The target was tubulin-specific chaperone A from Trichonephila: MASKAKILKSIQHFDNVGKEIERFEERIRDAIAEPDCSAAPIYVFKSKVENYEKKLEAAFSELNIDVCDEKLEKYLDMQDLLLNCSVSLEKVTHTFKKETGKENLENKNLVAKKNA

The starting binder was a nanobody, numbered sequentially along its chain: QVQLQESGGGLVQAGGSLRLSCTYSGQTYSIKLMGWFRQAPGKERETVATILMSGIILQYADAVKGRFTISRDNAKDTVYLEMNSLKPEDTAVYYCASLNVKDGERTPENWGQGTQVTVSS

The predicted pose of the binder on its target:
């Protein structure tokens, strides 16, 4: 039987992951709004979205079953935030590929993504 | 718009097993949760099991715990209900549904047509 302290720690961890995701989404919005946004930061953000998706799943799955129901809506809201991040990053990636048609795309991460 | 199709129902003897399938299609990115429900004649529809699209199992009805398993296969866009140690009281029409969560409530949004499961003694 999990102790009361262990249960509280898992709740705090889940809530903290939620806060991290909210701050991360804000950073993406700010970065995309910069007029000189480049391809390299976009690839890093895409990788971090994937990492946060895994982190969110792990944190939610470690919650006590009685707590899961209470946190379910927050979990789904954070999934939606990460999905919106992915959509925004894909939009910028598509625009960047269109704009770089005249020049070589030197970011190997974007080239690897294109060939996958 | 999401479409759901159940299959795998039938007649089985008590103690037997069945696997139900629910294939989902359409705007599947909007699906948050999937669930199996059942309705016996003259009774209200009840939740059997619910699962997140990530694969995390949220709920089993007490009557089916230890006997039924909900799972999903992303590659096939399918949710399963593995039913073991079947009893005559499991006889019902089984429905799959997609659900959303709003204001703390799980709300079914799309339903399949249902598949009949009959367990003979």
């Amino acid at each position: 039987m999990a102790s009361k302290a262990k249960i509280l720690k898992s709740i705090q961890h889940f809530d903290n992951v939620g806060k991290e995701i909210e701050r991360f989404e804000e950073r993406i919005r700010d970065a995309i709004a910069e007029p000189d946004c480049s391809a390299a930061p976009i690839y890093v953000f895409k990788s971090k979205v994937e990492n946060y998706e895994k982190k969110l799943e792990a944190a939610f799955s470690e919650l006590n079953i009685d707590v899961c129901d209470e946190k379910l809506e927050k979990y789904l809201d954070m999934q939606d935030l990460l999905l919106n991040c992915s959509v925004s990053l894909e939009k910028v990636t598509h625009t960047f590929k269109k704009e770089t048609g005249k020049e070589n795309l030197e970011n190997k991460n974007l080239v690897a993504k294109k060939n996958a | 718009q999401v479409q759901l199709q159940e299959s795998g129902g039938g007649l089985v003897q008590a103690g037997g097993s069945l696997r139900l399938s629910c294939t989902y299609s359409g705007q599947t990115y909007s699906i948050k949760l999937m669930g199996w429900f059942r309705q016996a004649p003259g009774k209200e529809r009840e939740t059997v099991a619910t699962i997140l699209m990530s694969g995390i199992i949220l709920q089993y009805a007490d009557a089916v715990k230890g006997r039924f398993t909900i799972s999903r296969d992303n590659a096939k866009d399918t949710v399963y209900l593995e039913m073991n140690s079947l009893k005559p009281e499991d006889t019902a029409v089984y429905y799959c549904a997609s659900l959303n969560v709003k204001d703390g409530e799980r709300t079914p949004e799309n339903w399949g047509q249902g598949t009949q499961v009959t367990v003979s003694s």

All structures and binding outcomes described here were predicted by computation, and none came from an assay.

The first mutant combined L52->Y, S54->A and R106->I. In the binder's CDR2, L52 lay against target F60, L72 and Y75, and S54 hydrogen-bonded to target E57 and Y75; in CDR3, R106 formed a salt bridge with target D69. Predicted affinity fell sharply relative to the starting design. The mutant could not be placed reliably, perhaps because two polar links were removed while a hydrophobic contact was crowded.

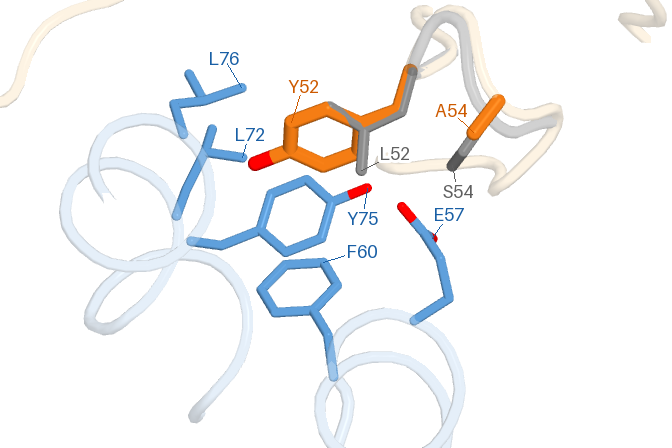
L52->Y and S54->A overlaid on the earlier pose near target E57, F60 and Y75, with old side chains gray, new ones orange and target residues blue. Dashes in these pictures mark polar contacts in a single prediction; some don't hold up in repeat predictions, and the text doesn't count them.

The next mutant carried K32->L, D103->R and R106->M. K32, in CDR1, touched target L76 and paired with D80; the backbone of CDR3 residue D103 hydrogen-bonded to target E73, and R106 paired with target D69. The modelled hold became much looser. No dependable pose emerged, plausibly reflecting the loss of both salt bridges to an acidic surface.

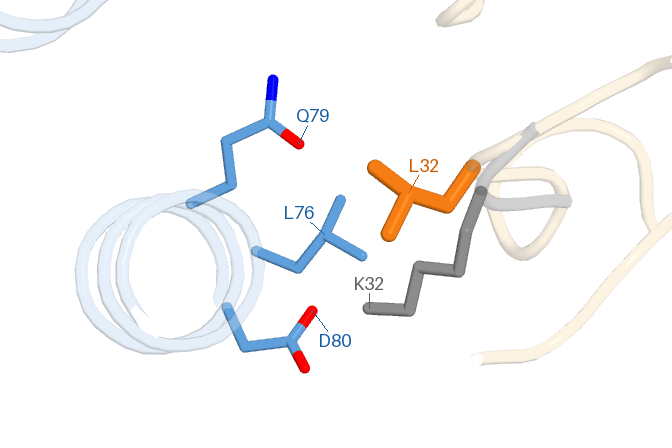
K32->L overlaid on the earlier pose beside target L76, Q79 and D80.

L52->V and R106->L altered the binder's contact with target F60, L72 and Y75 and its salt bridge to D69. The result was far poorer predicted binding. The binding mode was uncertain, but valine may have been too short for the hydrophobic patch, and leucine offered no charge to pair with aspartate.

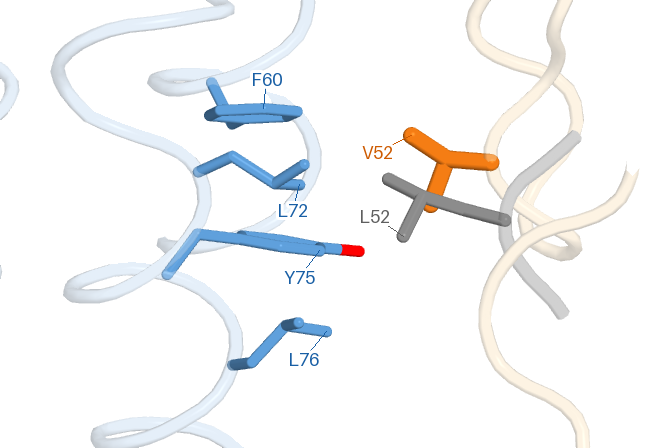
L52->V beside target F60, L72 and Y75.

E105->R and R106->E exchanged neighbouring CDR3 charges. E105 had no persistent target contact, whereas R106 paired with target D69. Relative to the running best, the exchange made the nanobody a poorer predicted binder. Its placement was unresolved; glutamate at 106 may have repelled target D69, with the relocated arginine unable to compensate.

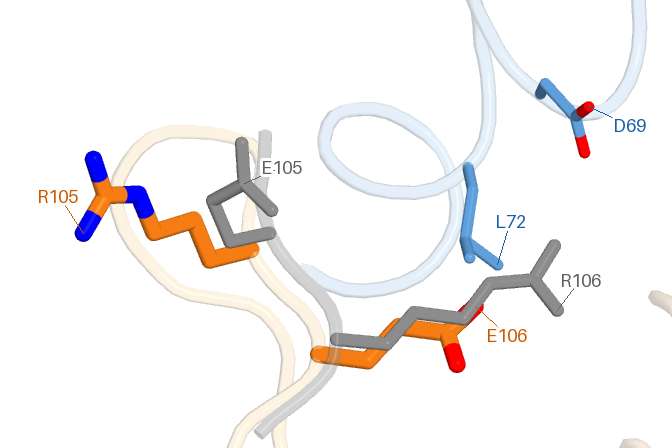
E105->R and R106->E near target D69 and L72.

Another mutant combined S30->Y and K32->W in CDR1 with I56->Y in CDR2. S30 had no lasting partner, K32 engaged target L76 and D80, and I56 rested on target F60 and S61. With these substitutions in place, the nanobody was expected to bind far better, and it became the running best. Y30 covered target D80, L83 and N84, hydrogen-bonding to N84. W32 lay against target L76, Q79 and L83 and hydrogen-bonded to D80, while Y56 kept the isoleucine's partners. Binder L33 and S54 also gained packing against target L76 and E57, respectively. Large aromatics with hydrogen-bond donors probably suited this partly hydrophobic, partly polar helical surface, although no single substitution could be credited.

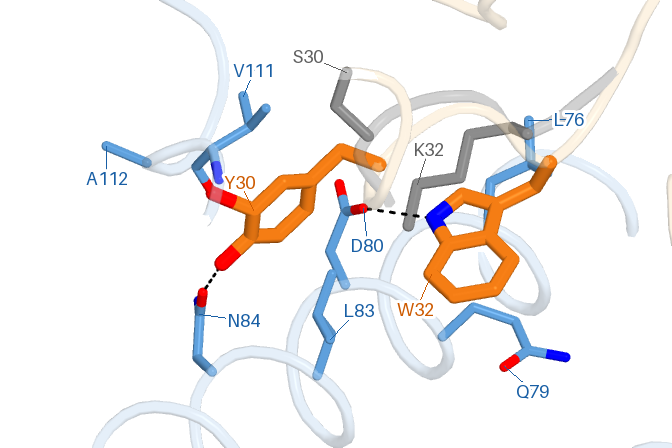
K32->W and S30->Y near target L76, Q79, D80, L83 and N84, with the old binder overlaid on the new pose.

Y29->D and W32->H were then made in CDR1, where Y29 grazed target L83 and W32 spanned target L76, Q79, D80 and L83. Computed affinity fell relative to the running best. D29 rested on target L83, and H32 kept target Q79 and the D80 hydrogen bond but lost both leucines. Packing by binder L33, S54 and Y56 also diminished. The smaller ring probably preserved tryptophan's polar role without its hydrophobic coverage.

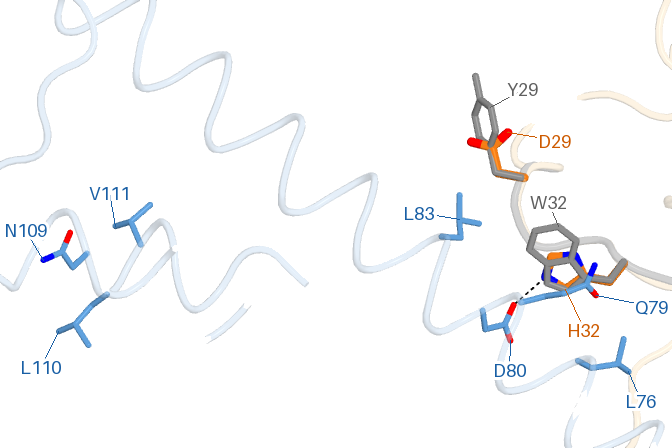
W32->H and Y29->D near target L76, Q79, D80 and L83.

P108->A changed a CDR3 residue that made no sustained contact with the target. The predicted hold tightened, and the substitution was carried forward. A108 had no regular partner either, so the contacts did not explain the gain; removing proline's backbone constraint may have helped the loop settle.

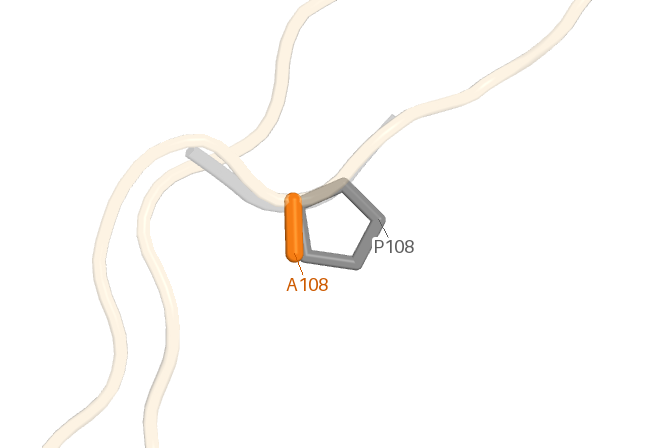
P108->A, with no target residue close enough to be drawn.

Y29->F removed the hydroxyl from a binder residue that only brushed target L83. The outcome was much poorer predicted binding. F29 made marginal contact with target V111 and A112 instead, a shift that did not account for so large an effect.

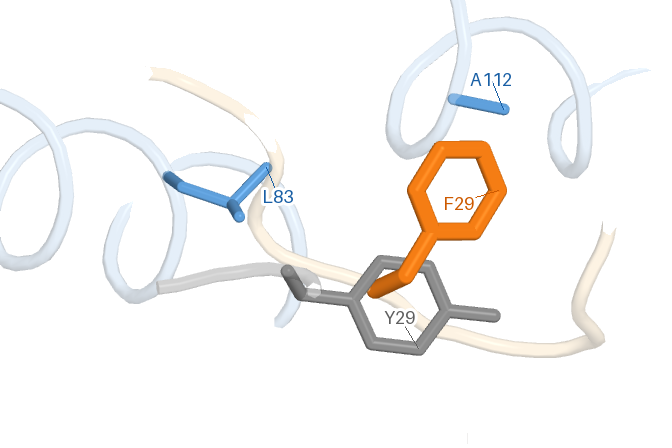
Y29->F near target L83 and A112.

Y29->R was combined with V101->R and D103->S in CDR3. Y29 skimmed target L83, V101 sat against target L72, E73 and L76, and D103 bonded through its backbone to target E73 despite their like charges. These substitutions made the nanobody a far poorer predicted binder than the running best. No reliable complex was obtained, possibly because a long, charged arginine fitted badly where valine had met the target's leucines.

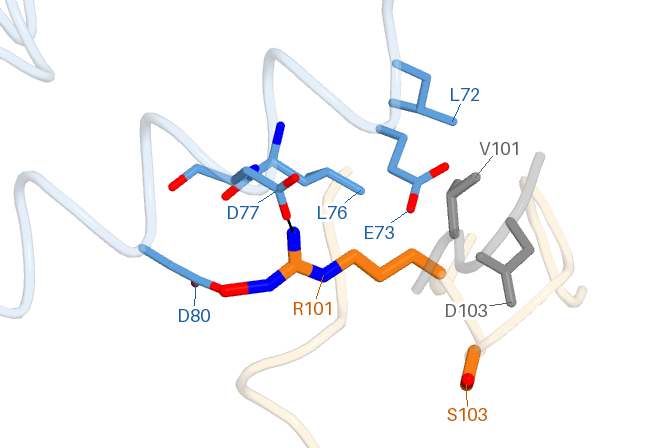
V101->R and D103->S near target L72, E73 and L76.

The next mutant carried Y30->S, S54->G and Y56->I. Y30 covered target D80, L83 and N84, S54 hydrogen-bonded to target E57, and Y56 now touched target F60, S61 and C68. This nanobody was expected to bind much worse. S30 had no stable contact, G54 scarcely reached target E57, I56 lost target C68, and binder L58 lost target F60. Thinner contact in both CDR1 and CDR2 probably contributed.

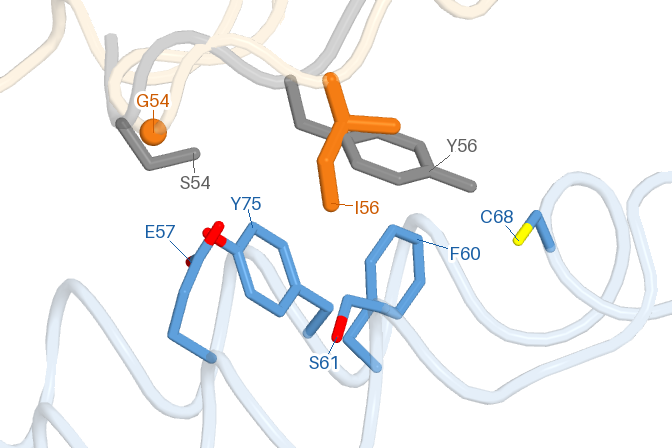
Y56->I and S54->G near target E57, F60, S61 and C68.

W32->L, L58->I and K102->R altered all three CDRs. W32 engaged target L76, Q79, D80 and L83, L58 lay against target F60 and L72, and K102 grazed target E73. Predicted affinity dropped steeply. The pose was indeterminate; losing tryptophan's broad ring and hydrogen bond was a plausible cause, though it was not isolated.

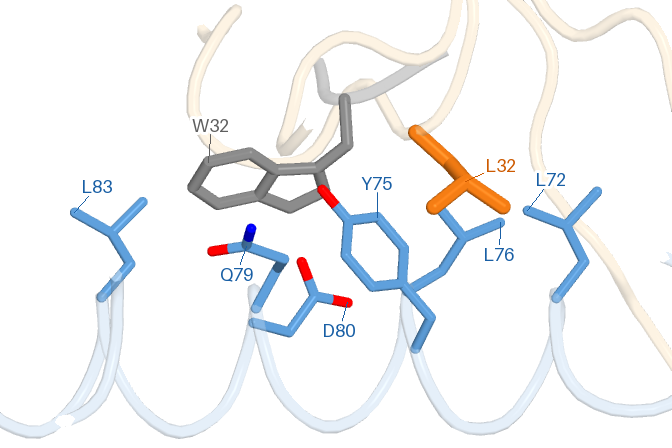
W32->L overlaid on the earlier pose near target L76, Q79, D80 and L83.

Y30->S and Y56->I replaced the binder tyrosines facing target D80, L83 and N84 and target F60, S61 and C68, respectively. The modelled hold loosened. S30 only brushed target L83, and I56 kept target F60 and S61 without C68, suggesting that at least one ring mattered. The decline was smaller than when S54->G accompanied the same pair, implying that the serine's contact with target E57 was useful.

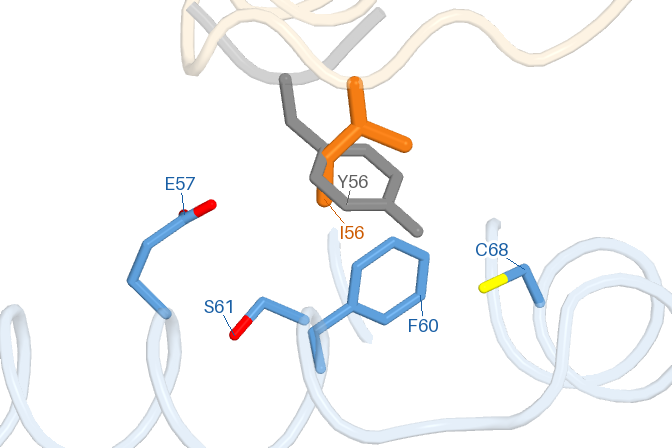
Y56->I beside target F60, S61 and C68.

L52->R and V101->P replaced binder residues resting on target F60 and Y75 and on target L72, E73 and L76, respectively. The net effect was far poorer computed binding. No trustworthy placement was found. Arginine may have forced a charge against aromatic rings, and proline may have distorted CDR3.

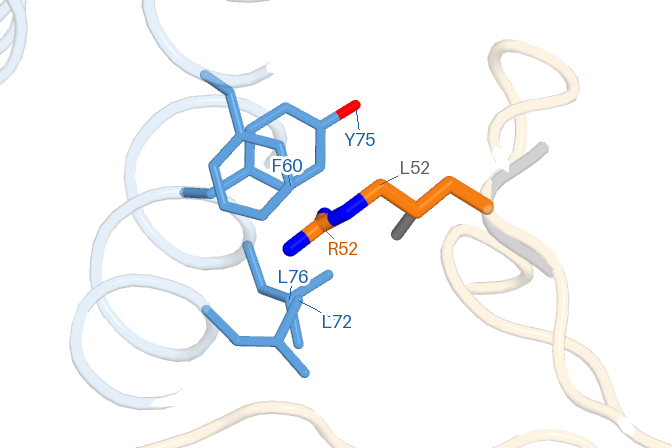
L52->R overlaid on the earlier pose near target F60, L72 and Y75.

Y29->R in CDR1 was paired with N100->R in CDR3. The old residues made only glancing contact with target L83 and L76, respectively. The pair made the nanobody a better predicted binder than the running best, and both were retained. R29 lay along target L83 and formed a salt bridge with E90, while R100 formed one with target D80. Both arginines plausibly complemented the acidic helix without sacrificing established contacts. The earlier decline involving R29 therefore probably arose from its accompanying substitutions.

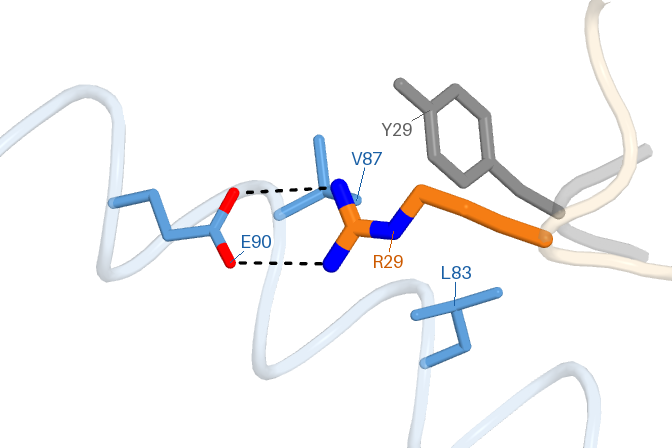
Y29->R beside target L83, V87 and E90.

Y30->D and R106->Y changed the binder residues covering target D80, L83 and N84 and pairing with target D69. With both in place, the nanobody was expected to bind far worse. Its position could not be established, but aspartate was likely repelled by target D80, and tyrosine could not preserve the salt bridge.

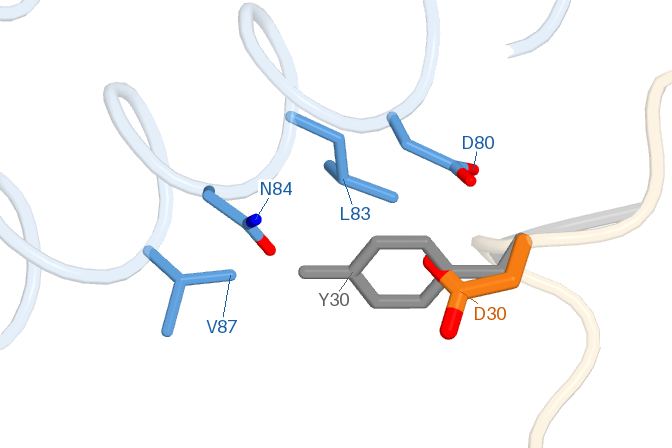
Y30->D overlaid on the earlier pose near target D80, L83 and N84.

L33->F and S54->V altered a CDR1 contact with target L76 and the CDR2 hydrogen bond to target E57. Predicted affinity fell greatly relative to the running best. No clear binding mode emerged; phenylalanine may have been too bulky, and valine lacked the hydroxyl to bond with glutamate.

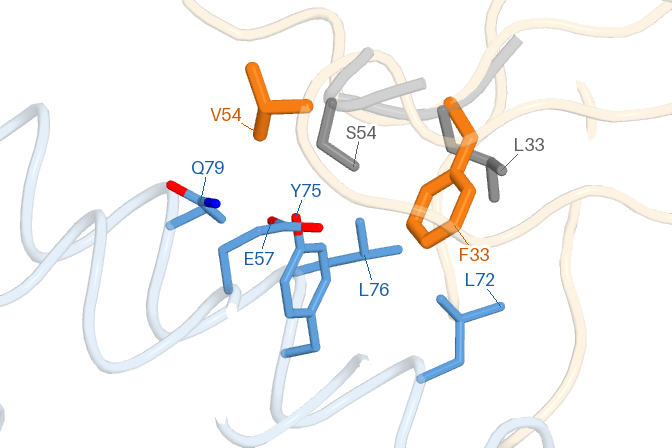
S54->V and L33->F overlaid on the earlier pose near target E57, Y75 and L76.

R29->F was combined with Y56->I. Binder R29 engaged target L83 and E90, and Y56 touched target F60, S61 and C68. The computed hold was looser. F29 instead met target V111 and made a backbone hydrogen bond with target K114, while I56 lost target C68. The new contacts apparently did not make up for the lost salt bridge and packing.

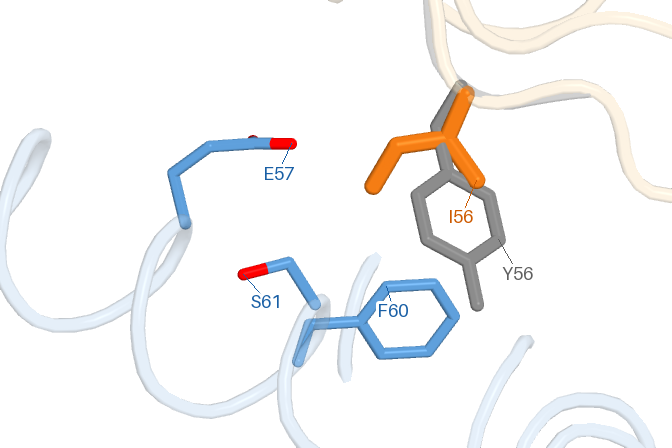
Y56->I near target E57, F60 and S61, with the old binder overlaid on the new pose.

The best design overall carried Y29->R, S30->Y, K32->W, I56->Y, N100->R and P108->A. It had a confidently modelled interface and was predicted to bind far better than the starting nanobody: QVQLQESGGGLVQAGGSLRLSCTYSGQTRYIWLMGWFRQAPGKERETVATILMSGYILQYADAVKGRFTISRDNAKDTVYLEMNSLKPEDTAVYYCASLRVKDGERTAENWGQGTQVTVSS

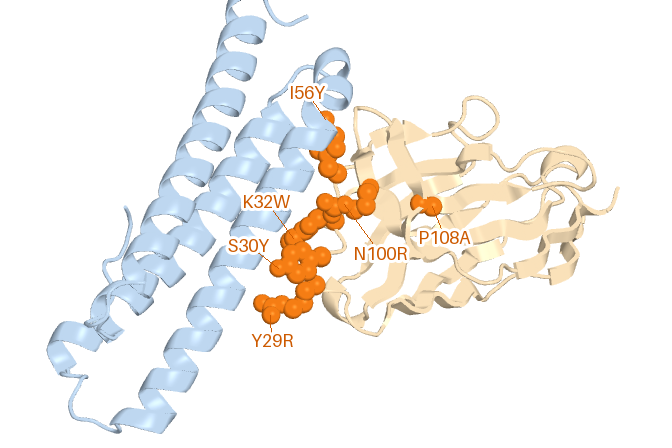
The final complex, with the target pale blue, the binder pale orange and side chains differing from the start shown as orange spheres.

Overall, the predictions favored a binder that covered the target's exposed hydrophobic helical residues while offering positive charges or hydrogen-bond donors to the surrounding acids. In CDR1, this meant polar aromatics at 30 and 32 over target L76, Q79, D80, L83 and N84. In CDR2, it meant a small hydroxyl side chain at 54 for target E57 and tyrosine at 56 against target F60. Aliphatic binder residues L33, L52, L58 and V101 covered target F60, L72, Y75 and L76, and arginines at 29, 100 and 106 paired with target E90, D80 and D69. The CDR3 backbone at 103 and 104 bonded to target E73, and alanine was preferred to proline at binder position 108.

The predictions disfavored phenylalanine at binder position 29, as well as mutants that shrank the interface aromatics, reshaped or charged the aliphatic contacts, removed R106 or the S54 hydroxyl, or set an acid opposite target D69 or D80. Most of these preferences were inferred from combined substitutions, so the share belonging to each position remained uncertain.